A nanobody against a ParB domain protein: what each swap does at the interface

The most distinctive residue at this site is a phenylalanine on a target helix, a broad aromatic face that a binder can cover. Around it lie leucines, an isoleucine and several charged residues, so a binder needs both greasy and polar side chains. The target is the ParB domain protein nuclease from Thermofilum pendens, and the binder is a nanobody. Every structure and every ranking here comes from computation, not from an experiment.

Target sequence: MTVGFRGETVFPECCRHLFRSPELSGVINLERDFLCCAEDYPVALVPIGLLRPHEEVDPSRLRSLEEEILGAGYLERPVLVECETLIILDGHHRVAVLRKLGKTVVPALLVSYEDPCVSVDSWRSDWVVTKDLVIRAGFTGKLLPHKTSRHRLCFEVPEVRYPLSMLR
Starting nanobody: QVKLQQSGGGLVQPGGSLRLSCAASESTSWLSPMGWYRQAPGNQRELVATIFIRGLKLYADSVKGRFTISRDNAKNTVYLQMNNLEPGDTAVYYCNLKRYGEDGDSLDYWGQGTQVTVSS

Predicted complex (target, then binder):
Amino acid sequence: MTVGFRGETVFPECCRHLFRSPELSGVINLERDFLCCAEDYPVALVPIGLLRPHEEVDPSRLRSLEEEILGAGYLERPVLVECETLIILDGHHRVAVLRKLGKTVVPALLVSYEDPCVSVDSWRSDWVVTKDLVIRAGFTGKLLPHKTSRHRLCFEVPEVRYPLSMLR
Amino acid sequence: QVKLQQSGGGLVQPGGSLRLSCAASESTSWLSPMGWYRQAPGNQRELVATIFIRGLKLYADSVKGRFTISRDNAKNTVYLQMNNLEPGDTAVYYCNLKRYGEDGDSLDYWGQGTQVTVSS
């Protein structure tokens, strides 16, 4: 139960950033089908083909992650995705693994770059990473080196098992 | 197929202003960022500005602070306000709509082009 009997709507406070504009709410219907509620994280199954990477992947990390996921049989965290642009903010390797395994969807936490709860800085001392740089990289396809952007949220994303069998 | 109808443009003196508009023939989805590119003779077409469905914007460095992109989603229309124009802004300006498919393919739709000439 989304605790709808508590008087809360289908769009709890944690999802309001994704639907703040009425015209966006009327255009983006698939978010209604996997909306979060006040007691749950806003995780949605997003078609992998719609996601836009902004960083290159590390081939050795990709191989080791594939082994980990196959051995476990599940993902333990959603990937992080910017809701307006569908740019992958965190989780490039997990998306790449799922695609290699023939999956067409990924569990994703959709966040807005207009939300001050979402911030980005750099893993690399010689890079200045801004939201604008990330968007430009994802939109143009001129990817940043792997492990460049570091995204932070003002809340902890709980670890929830997403069995591979639930992913198409 | 989406058709993009442009209007605006023309001849202005340096420091002047112009406003371009571009109307899409169909409702756009949140997957369809719209924007403006420009092409001067002998050059490649370059990005000027892009706006996403919720209002995130990208600008070329050469136009930041001078150009403003905006979008009226109800009218499927994007606007480019160009202020403090310089001779280097002279080009044919093309409206763009990028549509993504669920398999990762994308298609670019282009307007007919609008000449902007900044003449001193």

Numbering simply counts along each chain, not by an antibody scheme. The phenylalanine is the target's F139. In the starting model, the binder's P33, T50, F52, L58 and K98 all pack on it. F52 also reaches the target's E84, T85 and I135, while the backbone of R54, G55 and L56 hydrogen-bonds to E84. In CDR3, Y100 packs on the target's R52. Each mutant below is built on the best design so far and compared with it.

The first mutant is W30Y/G101L/S106E. It ranks far better than the start, and all three swaps are carried forward. In CDR1, W30 packed on the target's V27 and L86; Y30 packs on C83 and E84 instead, and its side chain hydrogen-bonds to the backbone of C83. In CDR3, S106 had no steady contact, whereas E106 forms a salt bridge with R52. L101 makes only marginal contact, as G101 did. The new opposite-charge pair probably helps, but the swaps came together, so none can claim the gain.

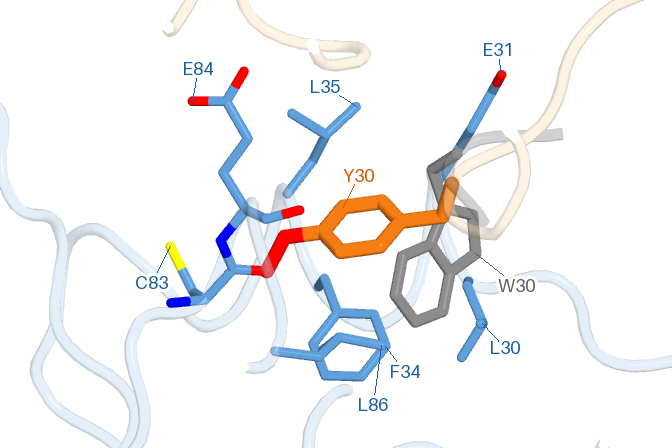
W30Y beside the target's C83, E84 and L86, with the old side chain in gray, the new one in orange and target residues in blue. Throughout, dashed lines are the polar contacts of just the one model drawn; a bond that most other predictions lack is treated as absent in the text.

Next comes L31I/R54G/L101T, and it ranks worse. I31 in CDR1 gives up the target's L50 for L24 and L86. In CDR2, G54 keeps the backbone hydrogen bond to E84 but loses the packing of the arginine side chain. T101 still has only slight contact with L50. Glycine has no side chain to lay against E84, which may be part of the cost. The best design so far keeps L31, R54 and L101.

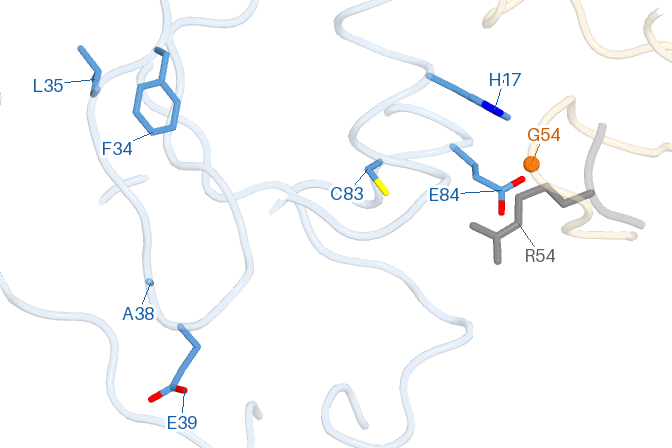
R54G near the target's H17, C83 and E84.

I53K/Y59K/Y100G has a strongly negative predicted effect, ranking far worse. Two of the swaps change little at their own positions: K53 grazes the target's E84 much as I53 did, and the backbone of residue 59 still hydrogen-bonds to R136. G100 is different, because it loses the tyrosine's packing on R52. That missing side chain is a plausible contributor, though Y30 and L31 also lose contacts in this model. None of the three is kept.

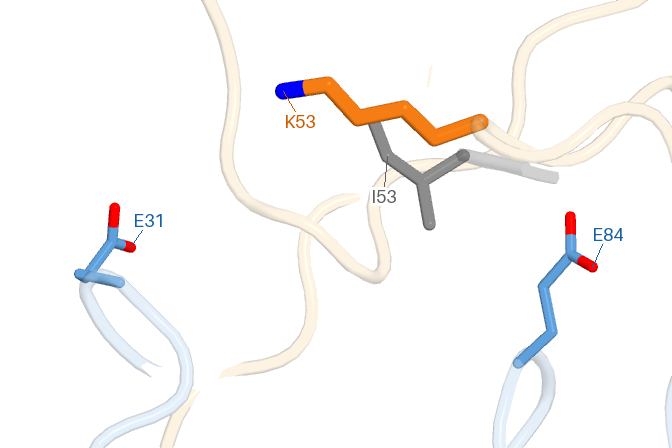
I53K near the target's E31 and E84.

With S29Y/L31M/Y100W, the mutant ranks worse. Y29 finds no steady partner on the target, just like S29. M31 packs on L86 rather than L50. W100 keeps the contact with R52 and adds one with F139, so on paper it gains. The contacts listed don't explain the drop, and the design stays as it was.

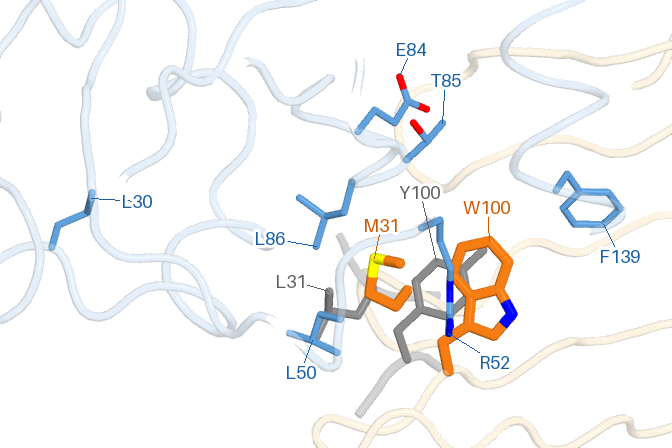
L31M and Y100W around the target's L50, R52, L86 and F139.

The mutant F52W/Y100R/D103S ranks better and becomes the best design so far, so W52, R100 and S103 are carried forward. In CDR2, W52 keeps the packing on the target's E84, T85 and F139 and adds I135. In CDR3, the side chain of R100 hydrogen-bonds to the backbone of G49, L50 and L51 and packs on L50 and R52, even though it sits close to the like charge of R52. S103 only grazes G49, as D103 did. A larger aromatic at 52 and new hydrogen bonds at 100 both fit the gain, but the model can't divide the credit.

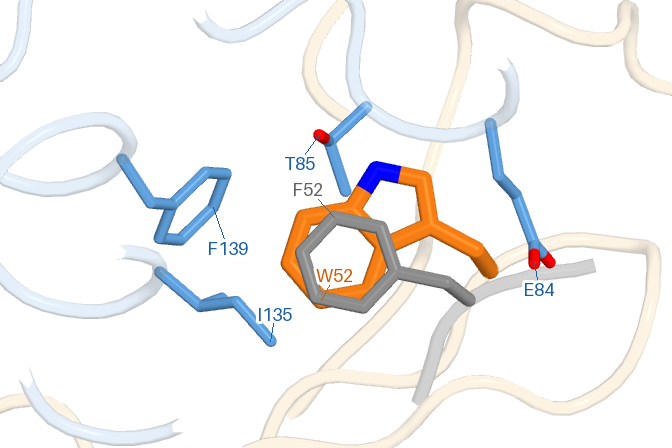
F52W against the target's E84, T85, I135 and F139.

P33V/G55R/G104L follows, and the predicted effect is negative by a wide margin. V33 in CDR1 now just brushes the target's F139, where P33 packed. R55 keeps the backbone hydrogen bond to E84, and L104 has only faint contact with G49 and R99. The whole pose shifts, and L31 and E102 lose their packing on L86 and P47. Two glycines have become bulky residues, which may be hard to fit here. The swaps are dropped.

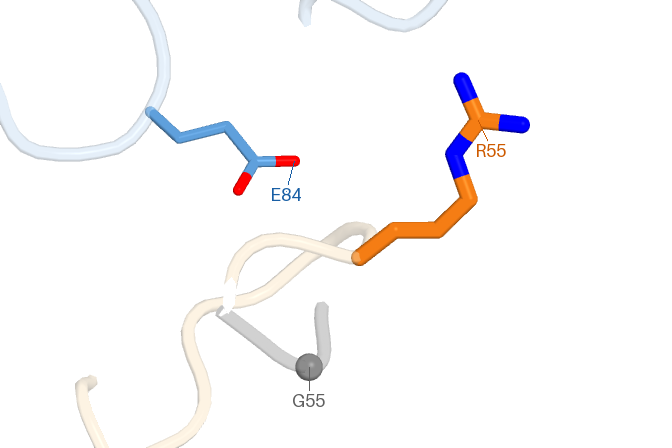
G55R beside the target's E84.

In W52Y/R100Y/E102L, position 100 returns to its starting residue. This mutant ranks worse. Y52 still packs on the target's E84 and T85 but no longer on I135 or F139. Y100 keeps R52 and loses the side-chain hydrogen bonds to the 49–51 backbone. L102 holds the same neighbors as E102, P47 and L50. The smaller ring at 52 probably covers less of the greasy patch. W52, R100 and E102 remain.

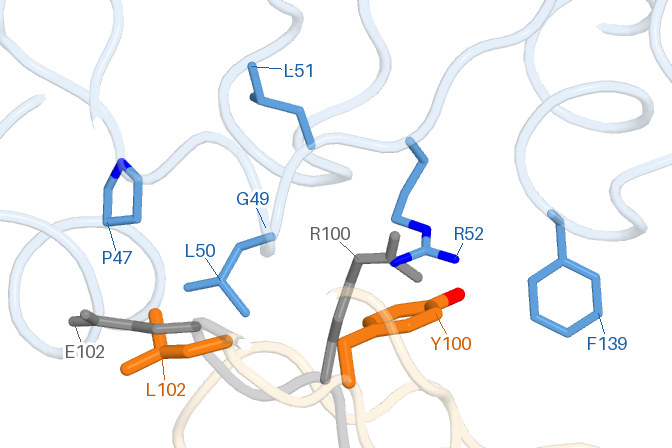
E102L and R100Y near the target's P47, G49, L50, L51 and R52.

W52S/I53H/L58Y also ranks worse. S52 gains a side-chain hydrogen bond to the target's E84 but loses T85, I135 and F139. H53 drops the packing that I53 had on E23. Y58 moves from I135 and F139 to D132, while staying on R136. Elsewhere, the hydrogen bond and salt bridge that Y59 and D61 made with R136 disappear. A small polar serine is likely a poor substitute for tryptophan over greasy residues. Nothing is carried forward.

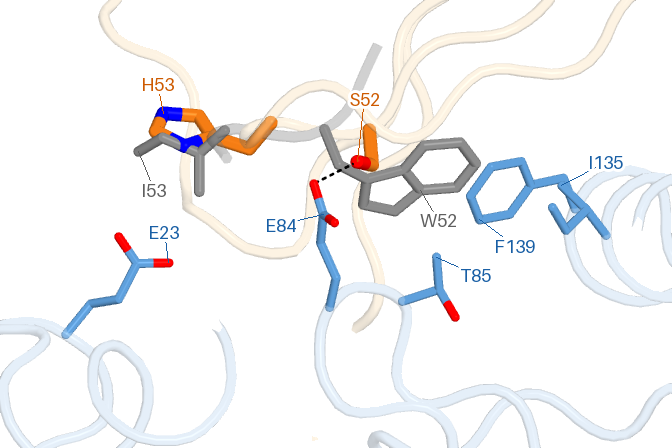
W52S and I53H near the target's E23, E84, I135 and F139.

The combination W52F/R54E/E106H ranks far worse. In the best design so far, W52 covers I135 and F139, R54 packs on H17 and E84, and E106 pairs with R52. For the mutant, the model settles on no trustworthy placement, so its new contacts can't be read. One possible reason is charge, since E54 would bring a negative side chain toward the target's E84. The three swaps are left behind.

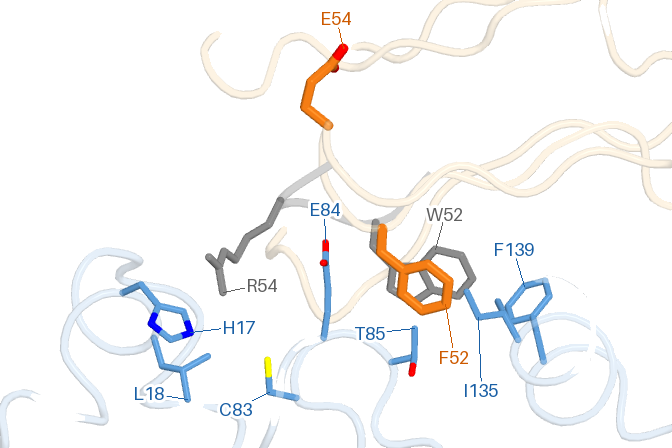
R54E and W52F near the target's H17, E84, I135 and F139, with the mutant laid onto the earlier pose.

L31P/R54K/L56F ranks worse, though most contacts at the swapped positions survive. P31 keeps the target's L86 and adds V27. K54 holds on to E84, including the backbone hydrogen bond, but loses H17. F56 still packs on I135, as L56 did, while the neighboring L58 lets go of it. These small changes don't clearly account for the result, and the best design so far is unchanged.

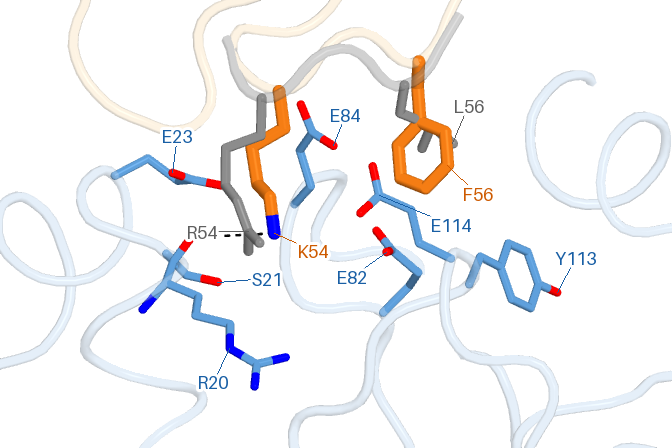
R54K and L56F near the target's E23, E82, E84 and E114.

For W52V/Y59D/E106D, the ranking is far worse. V52 keeps only F139 of the four target residues that W52 covers. At D59 the backbone hydrogen bond to R136 is gone, and D61 loses its salt bridge with the same arginine. D106 still pairs with R52, so that contact isn't what is missing. Valine is much smaller than tryptophan, which probably accounts for some of the lost coverage. All three swaps are discarded.

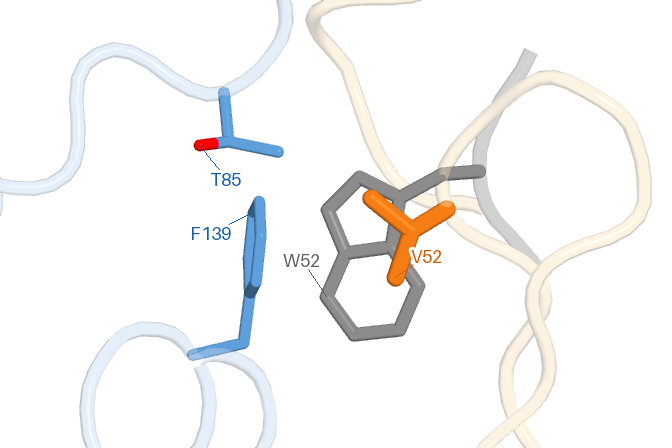
W52V near the target's T85 and F139, with the old binder laid onto the new pose.

L31Y/R100F/S103R is another combination centered on CDR1 and CDR3, and it ranks worse. Y31 packs on the target's L86, as L31 did. F100 touches R52 and F139 but gives up L50 and the hydrogen bonds to the 49–51 backbone. R103 loses even the slight contact with G49. Phenylalanine's side chain can't form those hydrogen bonds, a likely part of the loss. R100 stays, as do L31 and S103.

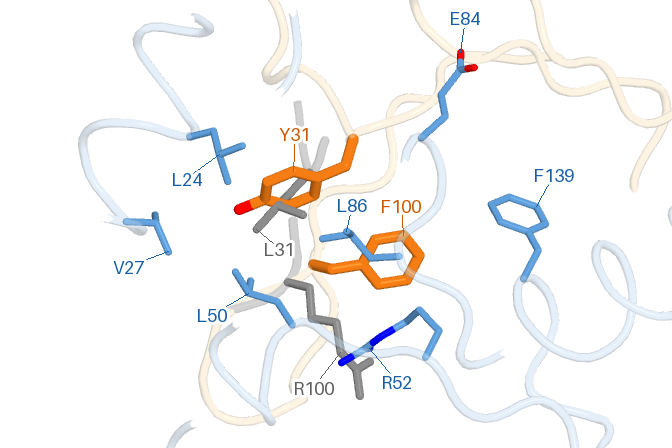
L31Y and R100F near the target's L50, R52, L86 and F139.

The predicted effect of G55D/E102R/S103G is strongly negative: it ranks far worse. D55 loses the backbone hydrogen bond to the target's E84, although the backbone of I53 picks one up. R102 no longer packs on P47 or L50, and G103 grazes G49 just as S103 did. Position 55 may simply have little room for a side chain, which would also fit the result with R55. The swaps aren't kept.

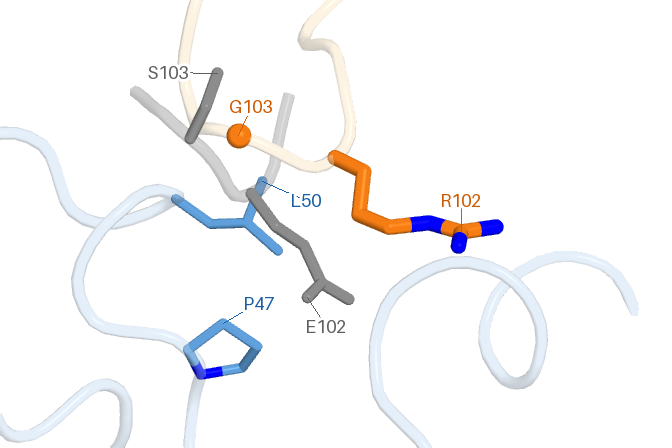
E102R and S103G near the target's P47 and L50.

L56G/R100I/S103R ranks far worse as well. G56 loses the packing on the target's I135. I100 still packs on L50 but drops R52 and every hydrogen bond that R100 made. R103 has the same faint contact with G49 as S103, while G104 regains a backbone hydrogen bond with G49. The two lost side-chain roles, greasy at 56 and polar at 100, probably outweigh that. The best design so far stands.

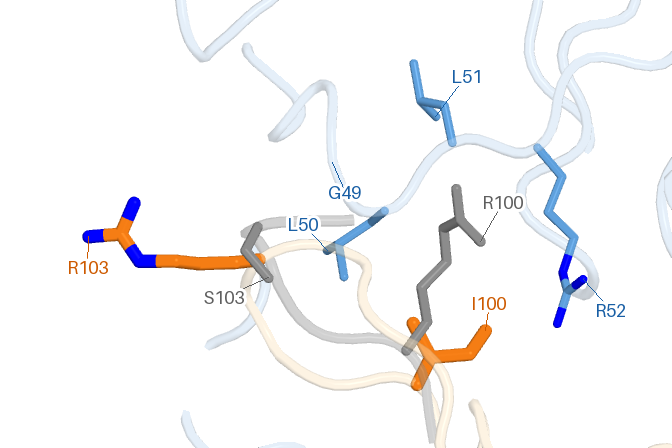
R100I and S103R near the target's G49, L50, L51 and R52.

Y30G/P33V/R54Y ranks about the same as the best design so far, with no clear predicted effect either way, and it isn't adopted. G30 loses the packing on the target's E23 and V27. V33 still packs on F139. Y54 trades H17 for E13 and C14, while keeping E84 and the backbone hydrogen bond. Losses at 30 may be offset by gains at 54, but the combination can't show that.

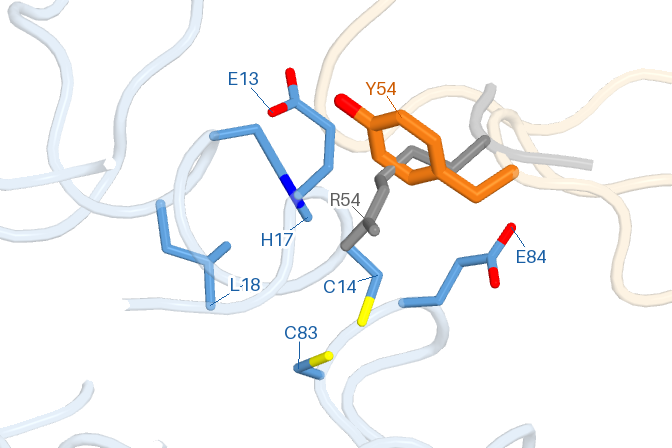
R54Y near the target's E13, C14, H17 and E84.

The overall best is therefore the design carrying W30Y/G101L/S106E and F52W/Y100R/D103S, predicted to be far better than the start.

Final nanobody: QVKLQQSGGGLVQPGGSLRLSCAASESTSYLSPMGWYRQAPGNQRELVATIWIRGLKLYADSVKGRFTISRDNAKNTVYLQMNNLEPGDTAVYYCNLKRRLESGDELDYWGQGTQVTVSS

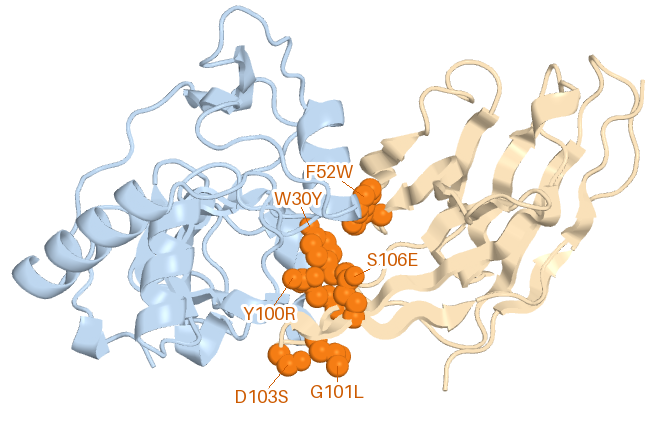
The whole final complex, with the target in pale blue, the binder in pale orange and the side chains that differ from the start as orange spheres.

What does this target want from a binder? The predictions favor a large aromatic at position 52, above all tryptophan, spread over E84, T85, I135 and F139. Tyrosine, serine, phenylalanine and valine there all came in mutants that ranked worse, though never alone. Around it, P33, L47, T50, L58 and K98 add cover on F139, and L56 and L58 add it on I135. At position 100 they favor arginine, whose side chain hydrogen-bonds to the 49–51 backbone; tyrosine, phenylalanine and isoleucine lose those bonds. An acid at 106 suits R52, and K64 and D61 pair with D132 and R136.

Some positions are less settled. Glycine at 55 looks worth keeping, since both replacements ranked far worse in company. Position 54 seems more forgiving: tyrosine appeared in a mutant that held level, while glycine, lysine and glutamate appeared in ones that fell. Tyrosine at 30 arrived with a large gain, yet glycine there also held level in company. The things to avoid are small side chains at 52, side chains at 55, and the loss of hydrogen bonding at 100. New contacts alone are no guarantee, as Y100W shows.